Designing a minibinder for a Spo0A homolog

We start with a helical minibinder of 63 residues, modelled with its second and third helices and the loop between them lying against the target, a stage 0 sporulation protein A homolog from Bacillota. All structures and binding outcomes here are computed from predicted interfaces, and none is measured.

Target sequence: MRKILIADDEISLRFLISETLDDDDSEIYQAKDGQEALELVYEKKPDLLILDVMMPKLTGYEVIEKLGTDKGNMKIMLLTAKAQLSDREKAMESGADYFLTKPFSPMELLDKVDNIFQLHSKKEEEL

Starting binder: SSEYEEKSRRLAREGGPEAQLLYDAFLRFYDPRDPDAEAYIEMLARRMPKYAPLLEELRAAAQ

Co-folded model of the target and the binder:
């Protein structure tokens, strides 16, 4: 069972992402801001956090910073507004594992999420 | 066109909160020029058959 937390302050985008990723193998949680994202990470212990950068209360970067080592094996995908090299470097320095630029297609998101879980499974087999 | 836009607004208004969220999401994030746009609409229509008429009107309004 894939546990996915979606953190974004735009309710319609959260809804669209949730419906895109919803299937029998996934459990989807939603957070409306960075503070709720932190709370749900600790409560639900998701495998993947899809995290918007620009949110009220705590930005996506602030959420990652506050998690610190409590992130554990959870993967973090940041959603950012630009695909410039500096944005990718900032995301990687923040502790995020993956990066997806806006605008993105819902199918692009789905493919990237599927690849993240395939890579995790493949890595475990090589041990 | 205004015909498709008016119909999609009415279907969203009459369909309740989820229909309105779907309508709002498509207005803001759906790109009909995405080569995967039709596959995405078909996937959503299969998962949410209740909203298939709204999804079709939204696709038509975007063109």
């Amino acid at each position: 069972m894939r546990k996915i937390l979606i953190a974004d302050d735009e309710i319609s985008l959260r809804f669209l992402i949730s419906e895109t990723l919803d299937d029998d193998d996934s459990e989807i949680y939603q957070a409306k801001d960075g503070q709720e994202a932190l709370e749900l990470v600790y409560e639900k212990k998701p495998d993947l956090l899809i995290l918007d950068v620009m949110m009220p209360k705590l930005t996506g970067y602030e959420v990652i910073e506050k998690l610190g080592t409590d992130k554990g094996n959870m993967k973090i995908m940041l959603l950012t507004a630009k695909a410039q090299l500096s944005d990718r470097e900032k995301a990687m320095e923040s502790g995020a594992d993956y990066f997806l630029t806006k605008p993105f297609s819902p199918m692009e998101l789905l493919d990237k999420v599927d690849n993240i879980f395939q890579l995790h499974s493949k890595k475990e087999e090589e041990l | 066109s205004s015909e498709y836009e008016e119909k999609s607004r009415r279907l969203a208004r009459e369909g309740g909160p989820e229909a309105q969220l779907l309508y709002d999401a498509f207005l803001r994030f759906y790109d009909p020029r995405d080569p995967d746009a039709e596959a995405y609409i078909e996937m959503l229509a299969r998962r949410m058959p209740k909203y298939a008429p709204l999804l079709e009107e939204l696709r038509a309004a975007a063109q």

From the binder's second helix, Glu18, Leu21, Leu22, Ala25 and Phe29 cover a largely hydrophobic helical patch formed by the target's Ile11, Ser12, Leu13, Phe15 and Leu16. The binder's loop reaches the target's Ser105 and Met107. In the third helix, the binder's Tyr40 lies across the target's Leu16, Thr20, Pro106 and Met107, hydrogen bonding to Thr20. Every change is made in the binder and compared with the reference, the best design up to that step.

Step 1. Ala25, in the second helix, rests on the target's Ser12 and Leu16. Arg47, in the third, hydrogen bonds to the target backbone at Glu19, Thr20 and Asp22, while loop residue Tyr51 has no steady contact. Is binding preserved with Ala25 to Trp, Arg47 to Ile and Tyr51 to Phe together? Prediction: no, it is reduced, and the model cannot place the binder reliably. Tryptophan may crowd the interface, and isoleucine's side chain cannot donate hydrogen bonds, but we cannot separate the three effects.

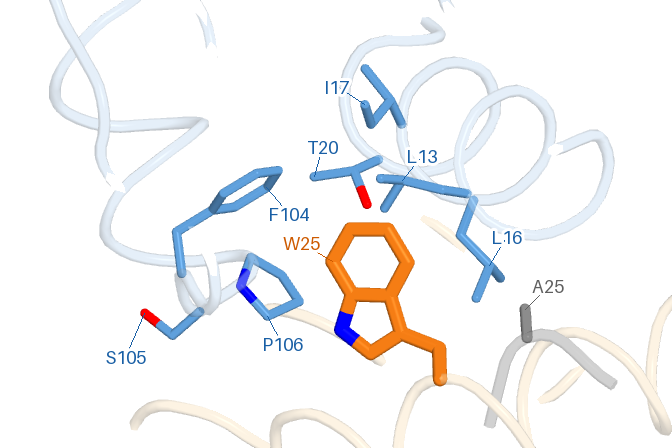
Ala25 to Trp near the target's Leu13, Leu16 and Phe104, with the old side chain gray, the new one orange and target residues blue. Throughout, dashed lines are the polar contacts of just the one model drawn; the text counts only contacts that most of the models share.

Step 2. Take Ala25 alone, again against the target's Ser12 and Leu16. Would an Ala25 to Pro variant bind better or worse than the reference? Prediction: far worse, with no dependable binding position. Proline lacks the backbone NH that a helix needs, so it probably distorts this central stretch of the binding face.

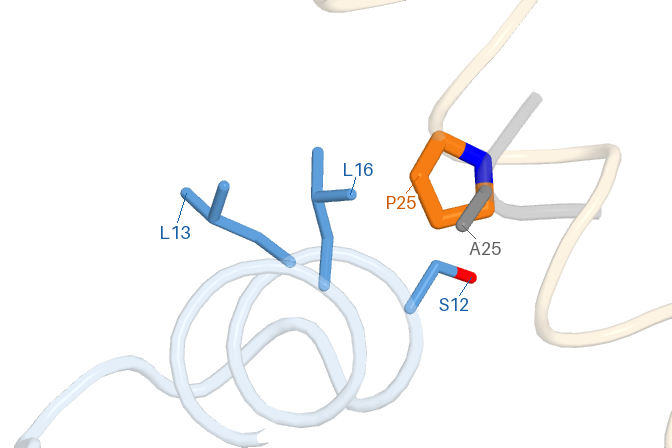
Ala25 to Pro beside the target's Ser12, Leu13 and Leu16.

Step 3. Phe29, at the end of the second helix, lies against the target's Leu13. Would Phe29 to Ile set the binder back? Prediction: yes, binding worsens greatly, and the placement becomes uncertain. Both residues are hydrophobic, so shape is the likelier issue: a short, branched side chain may not cover what a flat ring does.

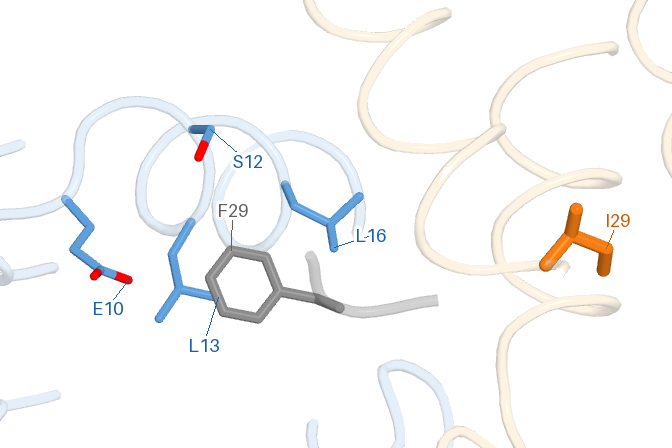
Phe29 to Ile, overlaid on the earlier design's pose, with the target's Glu10, Ser12, Leu13 and Leu16.

Step 4. Ala39, in the third helix, has no consistent contact with the target. Would Ala39 to Arg tighten or loosen the grip? Prediction: neither, likely. The arginine only grazes the target's Met107, which suggests an edge position with room for a long side chain but little to offer it. We keep alanine.

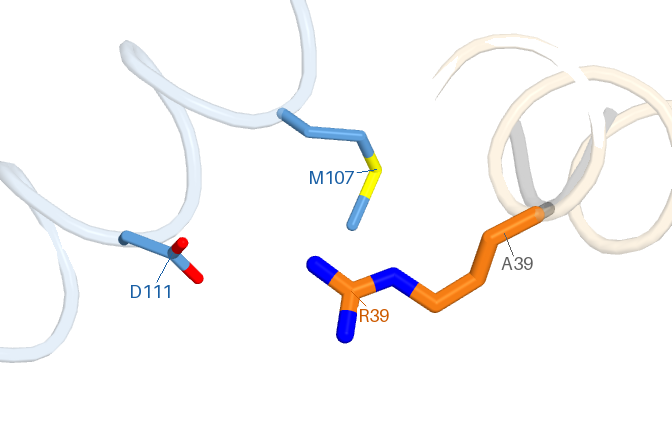
Ala39 to Arg near the target's Met107 and Asp111.

Step 5. Leu44, also in the third helix, leans on the target's Glu19. Does binding survive Leu44 to His? Prediction: no, it is greatly reduced, and no reliable complex emerges. Histidine might seem a natural partner for an acid, but glutamate also has a nonpolar stem. A rigid, polar ring may pack poorly there.

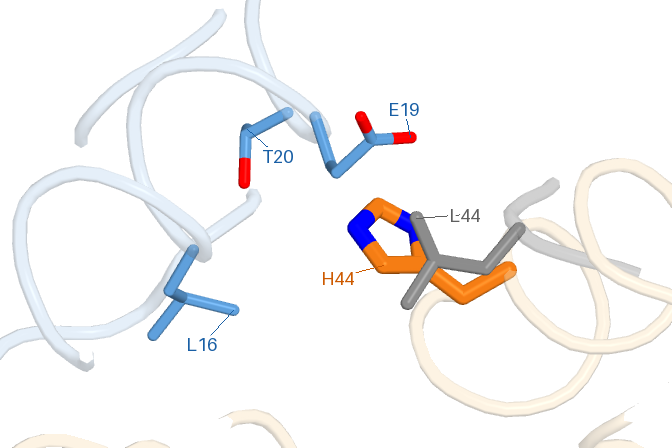
Leu44 to His among the target's Leu16, Glu19 and Thr20.

Step 6. Stay with Leu44 and its contact with the target's Glu19. If we ordered Leu44 to Met, should we expect better or worse binding? Prediction: better; binding improves. Methionine touches the same residue, so no new partner explains the gain. Its flexible, nonpolar chain may simply fit more comfortably than leucine or histidine. This variant becomes the reference.

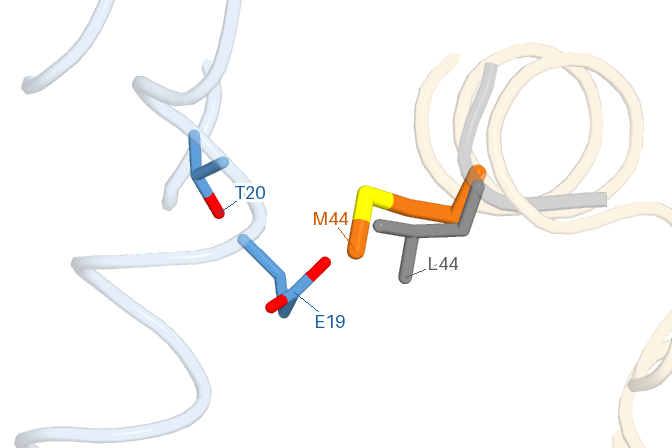
Leu44 to Met beside the target's Glu19 and Thr20.

Step 7. Arg28, in the second helix, forms a salt bridge with the target's loop residue Glu10. Would Arg28 to Phe be a move backward? Prediction: yes, binding worsens. The ring finds no steady partner, so the binder apparently gives up a charge pair and receives nothing in exchange.

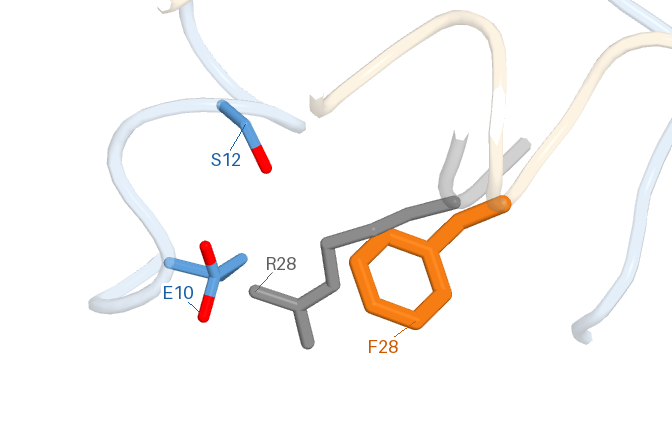
Arg28 to Phe near the target's Glu10 and Ser12.

Step 8. Ile41 sits in the third helix without any regular target contact. Would Ile41 to Phe tighten or loosen the grip? Prediction: tighten it. Phe41 makes no steady contact either, but other binder residues shift. Phe26 now meets the target's Leu16, while Phe29 leaves Leu16, meets Glu10 and forms a backbone-to-backbone hydrogen bond with the target's Phe104. The larger ring may adjust the binder's internal packing and so reseat its binding face. We carry Phe41 forward.

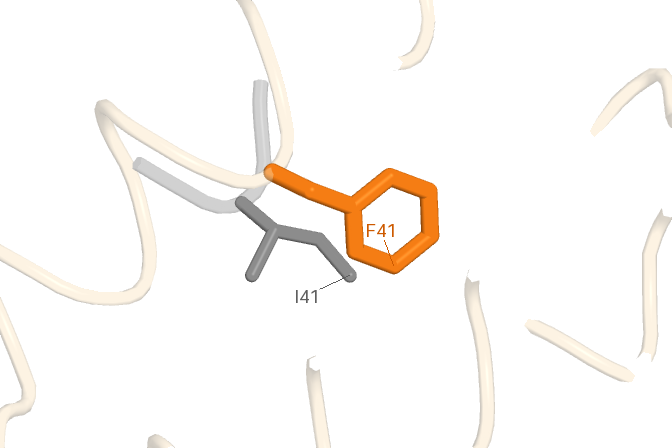
Ile41 to Phe, with no target residue near enough to draw.

Step 9. Arg47 donates hydrogen bonds to the target backbone at Glu19, Thr20 and Asp22, where a target helix ends. Is binding preserved with Arg47 to Lys? Prediction: preserved and improved. Lysine keeps the bonds to Glu19 and Asp22, and the binder's Met48 gains contact with the target's Phe15. A positive group suits the exposed carbonyls at a helix end, and lysine's smaller tip may fit more easily, even with one partner fewer. Lys47 joins the reference.

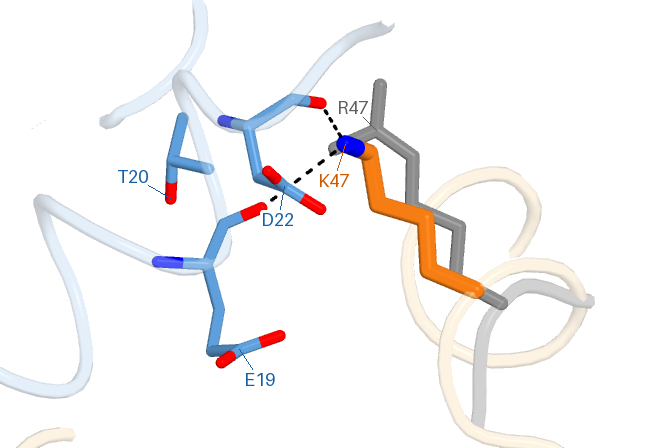
Arg47 to Lys with the target's Glu19, Thr20 and Asp22.

Step 10. Phe26, in the second helix, touches the target's Leu16. Phe29 contacts the target's Glu10 and Leu13 and the backbone of Phe104, and loop residue Asp36 touches the target's Met107. Is binding better or worse with Phe26 to Met, Phe29 to Arg and Asp36 to Glu? Prediction: far worse. Arg29 gains a salt bridge to Glu10 and a hydrogen bond to the target's Ser12, and still touches Leu13, but loses Phe104. Met26 only brushes Leu16, which the binder's Tyr40 now contacts, and Glu36 has no steady partner. The binder's Asp31 also loses its hold on the target's Pro103 and Phe104. The new polar bonds seem not to repay these losses, though no single change can be blamed.

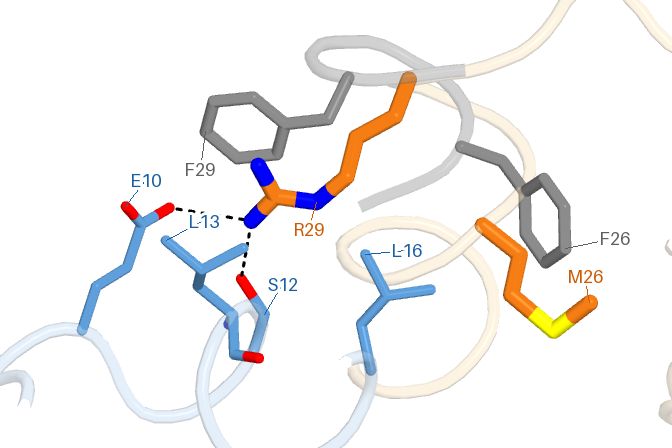
Phe29 to Arg and Phe26 to Met, with the old binder overlaid on the new pose, near the target's Glu10, Ser12, Leu13 and Leu16.

Step 11. Leu21, in the second helix, nestles against the target's Ile11, Ser12 and Phe15. Phe29 still covers the target's Leu13, and Lys47 bonds to the target backbone. Would Leu21 to Phe, Phe29 to Met and Lys47 to Arg together set us back? Prediction: yes, binding worsens greatly, and the binder's placement is unresolved. This reverses step 9 and again removes the ring at 29, while possibly crowding position 21. Any of these could contribute.

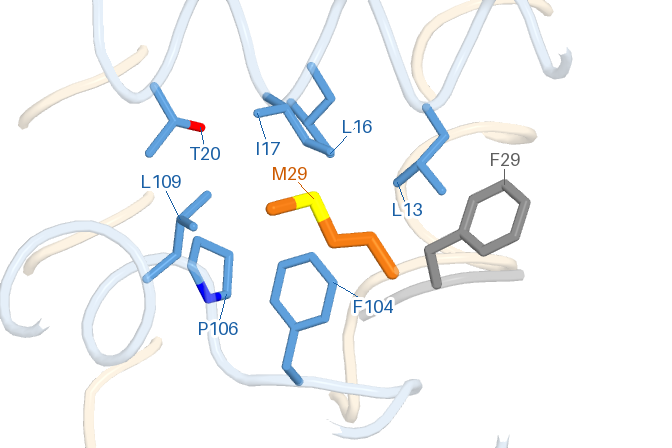
Phe29 to Met with target residues including Leu13, Leu16, Phe104 and Pro106.

Step 12. Return to Ala25, facing the target's Ser12 and Leu16. Would Ala25 to Leu tighten or loosen the grip? Prediction: loosen it greatly, leaving no trustworthy pose. Leucine is comfortable in helices, so the likely trouble here is space. Together with the tryptophan and proline variants, this suggests a close approach that needs a small, helix-friendly residue.

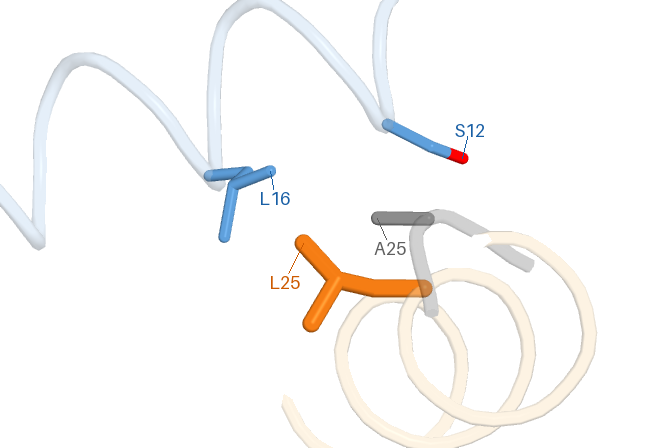
Ala25 to Leu against the target's Ser12 and Leu16.

Step 13. Leu21 spans the target's Ile11, Ser12 and Phe15. Is binding preserved with Leu21 to Ala alone? Prediction: no, it is reduced. Alanine still touches Ser12 and Phe15 but no longer reaches Ile11, probably leaving part of the hydrophobic patch uncovered.

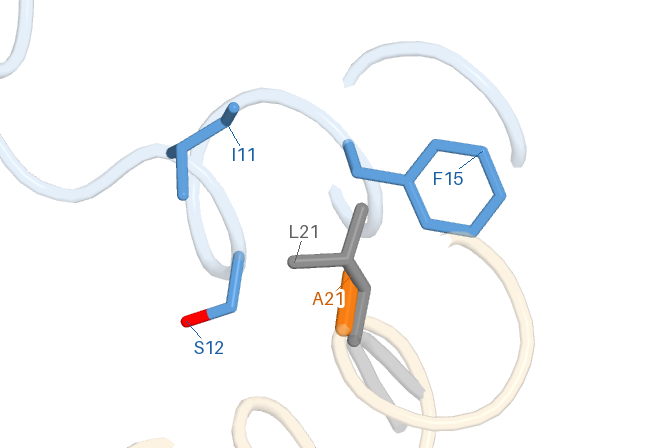
Leu21 to Ala with the target's Ile11, Ser12 and Phe15.

Step 14. In the reference, Met43 of the third helix lies on the target's Leu110. Would a Met43 to Gln variant bind better or worse? Prediction: worse; binding drops. Glutamine only skims the target's Met107 and Leu110, and the binder's Met48 slips off the target's Phe15. Glutamine is similar in length to methionine, but its polar amide is probably a poor match for these greasy neighbors.

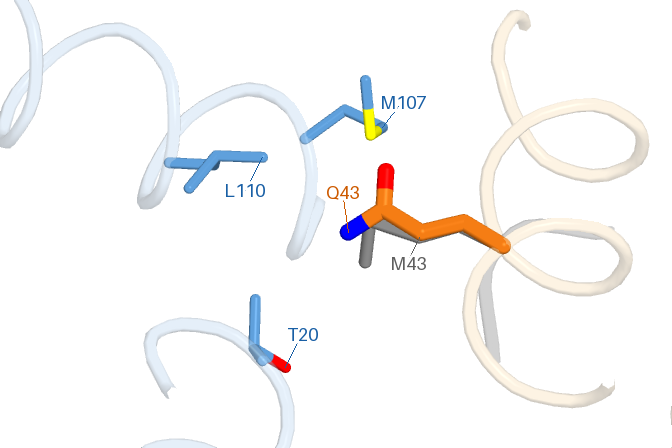
Met43 to Gln near the target's Thr20, Met107 and Leu110.

Step 15. Arg28 still pairs with the target's Glu10, now in a binder carrying Phe41 and Lys47. Would Arg28 to Phe be a setback in this setting? Prediction: yes, binding worsens. Again the ring has no steady contact, and this time the binder's Asp24 also loses its hydrogen bond and packing with the target's Ser12. The same result in two backgrounds strengthens the case for the salt bridge.

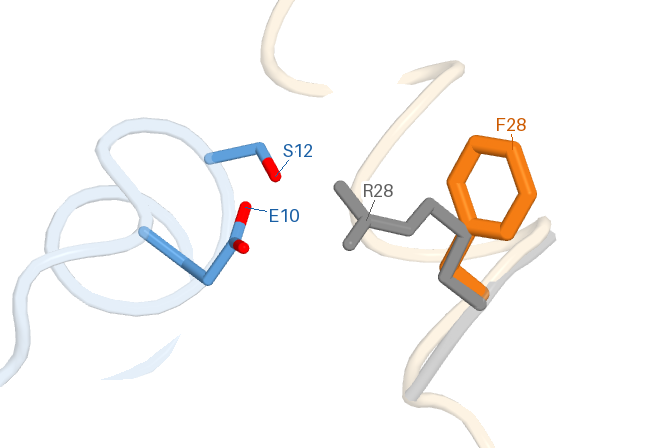
Arg28 to Phe in the updated binder, near the target's Glu10 and Ser12.

Step 16. Met48, in the loop after the third helix, touches the target's Phe15 and Glu19. Would Met48 to Arg tighten or loosen the grip? Prediction: neither, likely. Arginine forms a salt bridge with Glu19 and bonds to the target backbone at Glu19 and Asp22, while the binder's Leu22 and Met44 gain some packing. However, the Phe15 contact goes, and Lys47 loses its bond to Glu19. Gains and losses appear to cancel, and Met48 stays.

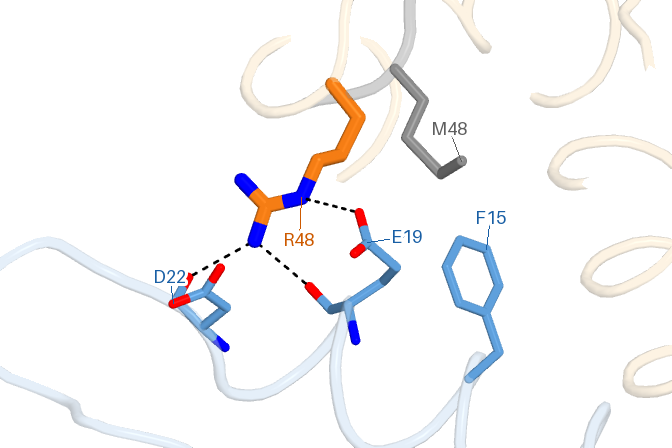
Met48 to Arg with the target's Phe15, Glu19 and Asp22.

Step 17. Arg33, in the loop between the second and third helices, has no steady target partner. Is binding preserved with Arg33 to Met? Prediction: yes, essentially preserved. Methionine finds no partner either, and the binder's Asp31 loses contact with the target's Pro103. This side chain seems to contribute little, and the reference stands.

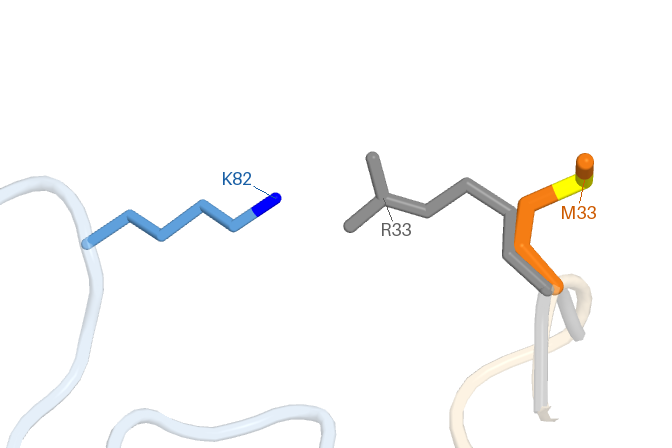
Arg33 to Met near the target's Lys82.

Step 18. Arg28 pairs with the target's Glu10, Arg33 has no regular contact, and loop residue Asp34 both hydrogen bonds to and rests against the target's Ser105. Is binding better or worse with Arg28 to Ile, Arg33 to Glu and Asp34 to Ser? Prediction: far worse. Ser34 keeps the hydrogen bond, but neither Ile28 nor Glu33 engages the target. The binder's Asp24 loses the target's Ser12, and Phe29 loses its backbone bond to the target's Phe104. The missing salt bridge is a plausible contributor, given steps 7 and 15, but is not isolated here.

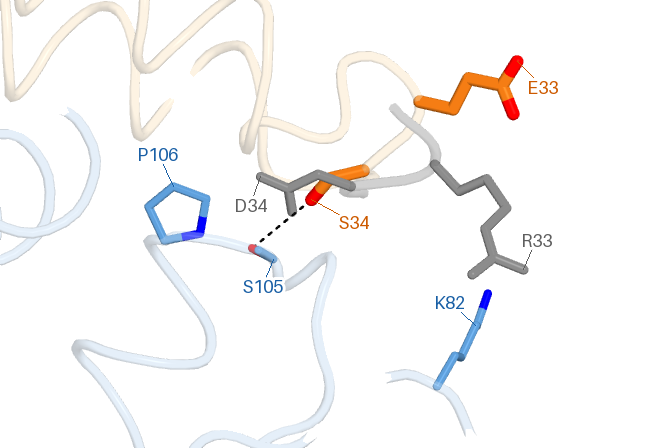
Asp34 to Ser and Arg33 to Glu near the target's Lys82, Ser105 and Pro106.

Step 19. Phe26 touches the target's Leu16, whereas Ser8 in the first helix and Ala62 in the fourth make no steady target contact. Would Ser8 to Ala, Phe26 to Ile and Ala62 to Leu be a move backward? Prediction: no, a large move forward. Ile26 keeps the Leu16 contact, Ala8 and Leu62 stay off the interface, and the binder's Met48 loses the target's Phe15. The contacts do not explain the gain. Better helix stability or internal packing might, but the credit belongs to the set, and we keep all three.

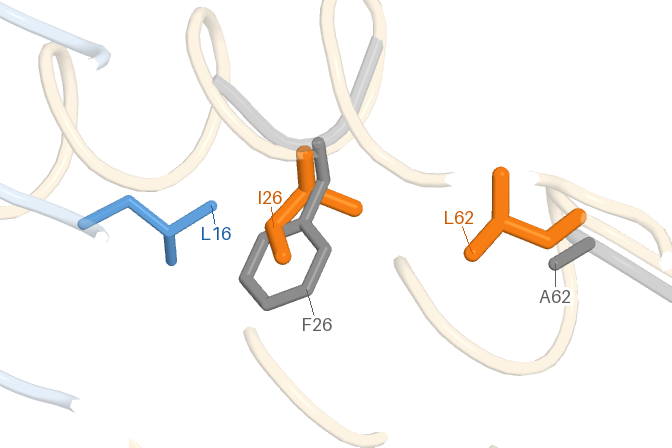
Phe26 to Ile and Ala62 to Leu, with the target's Leu16.

This is the best design overall, with a confidently modelled interface and far better predicted binding than the start. It carries Ser8 to Ala, Phe26 to Ile, Ile41 to Phe, Leu44 to Met, Arg47 to Lys and Ala62 to Leu.

Final binder: SSEYEEKARRLAREGGPEAQLLYDAILRFYDPRDPDAEAYFEMMARKMPKYAPLLEELRAALQ

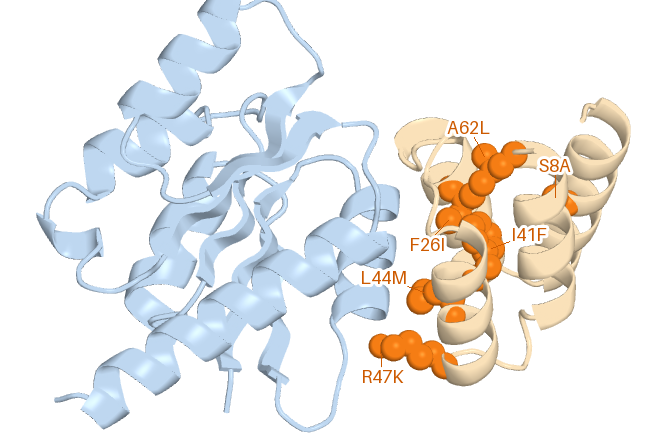
The final complex, with the target pale blue, the binder pale orange and side chains that differ from the start as orange spheres.

So what does this target want? On its helical patch from Ile11 to Leu16, the predictions favor closely fitted nonpolar side chains from the binder: leucine at 21, a small alanine at 25, a hydrophobic residue such as isoleucine at 26, and phenylalanine at 29. From the binder's third helix they favor methionine at 43 against the target's Leu110, and methionine at 44 against the target's Glu19. Phenylalanine at binder position 41 appears to help indirectly.

Around this packing, the predictions favor two positive charges on the binder: Arg28 for the target's Glu10, and Lys47 for the target backbone from Glu19 to Asp22. The final model also has the binder's Tyr40 bonded to the target's Thr20, and the backbone of binder residues 29 and 31 bonded to the target's Phe104, though these bonds were not tested on their own. Binder positions 33, 39 and 48 tolerated the single changes tried. The predictions argue against bulk or proline at 25, shrinking 21, removing the ring at 29, placing polar groups at 43 or 44, and trading the charge at 28 for a hydrophobic side chain.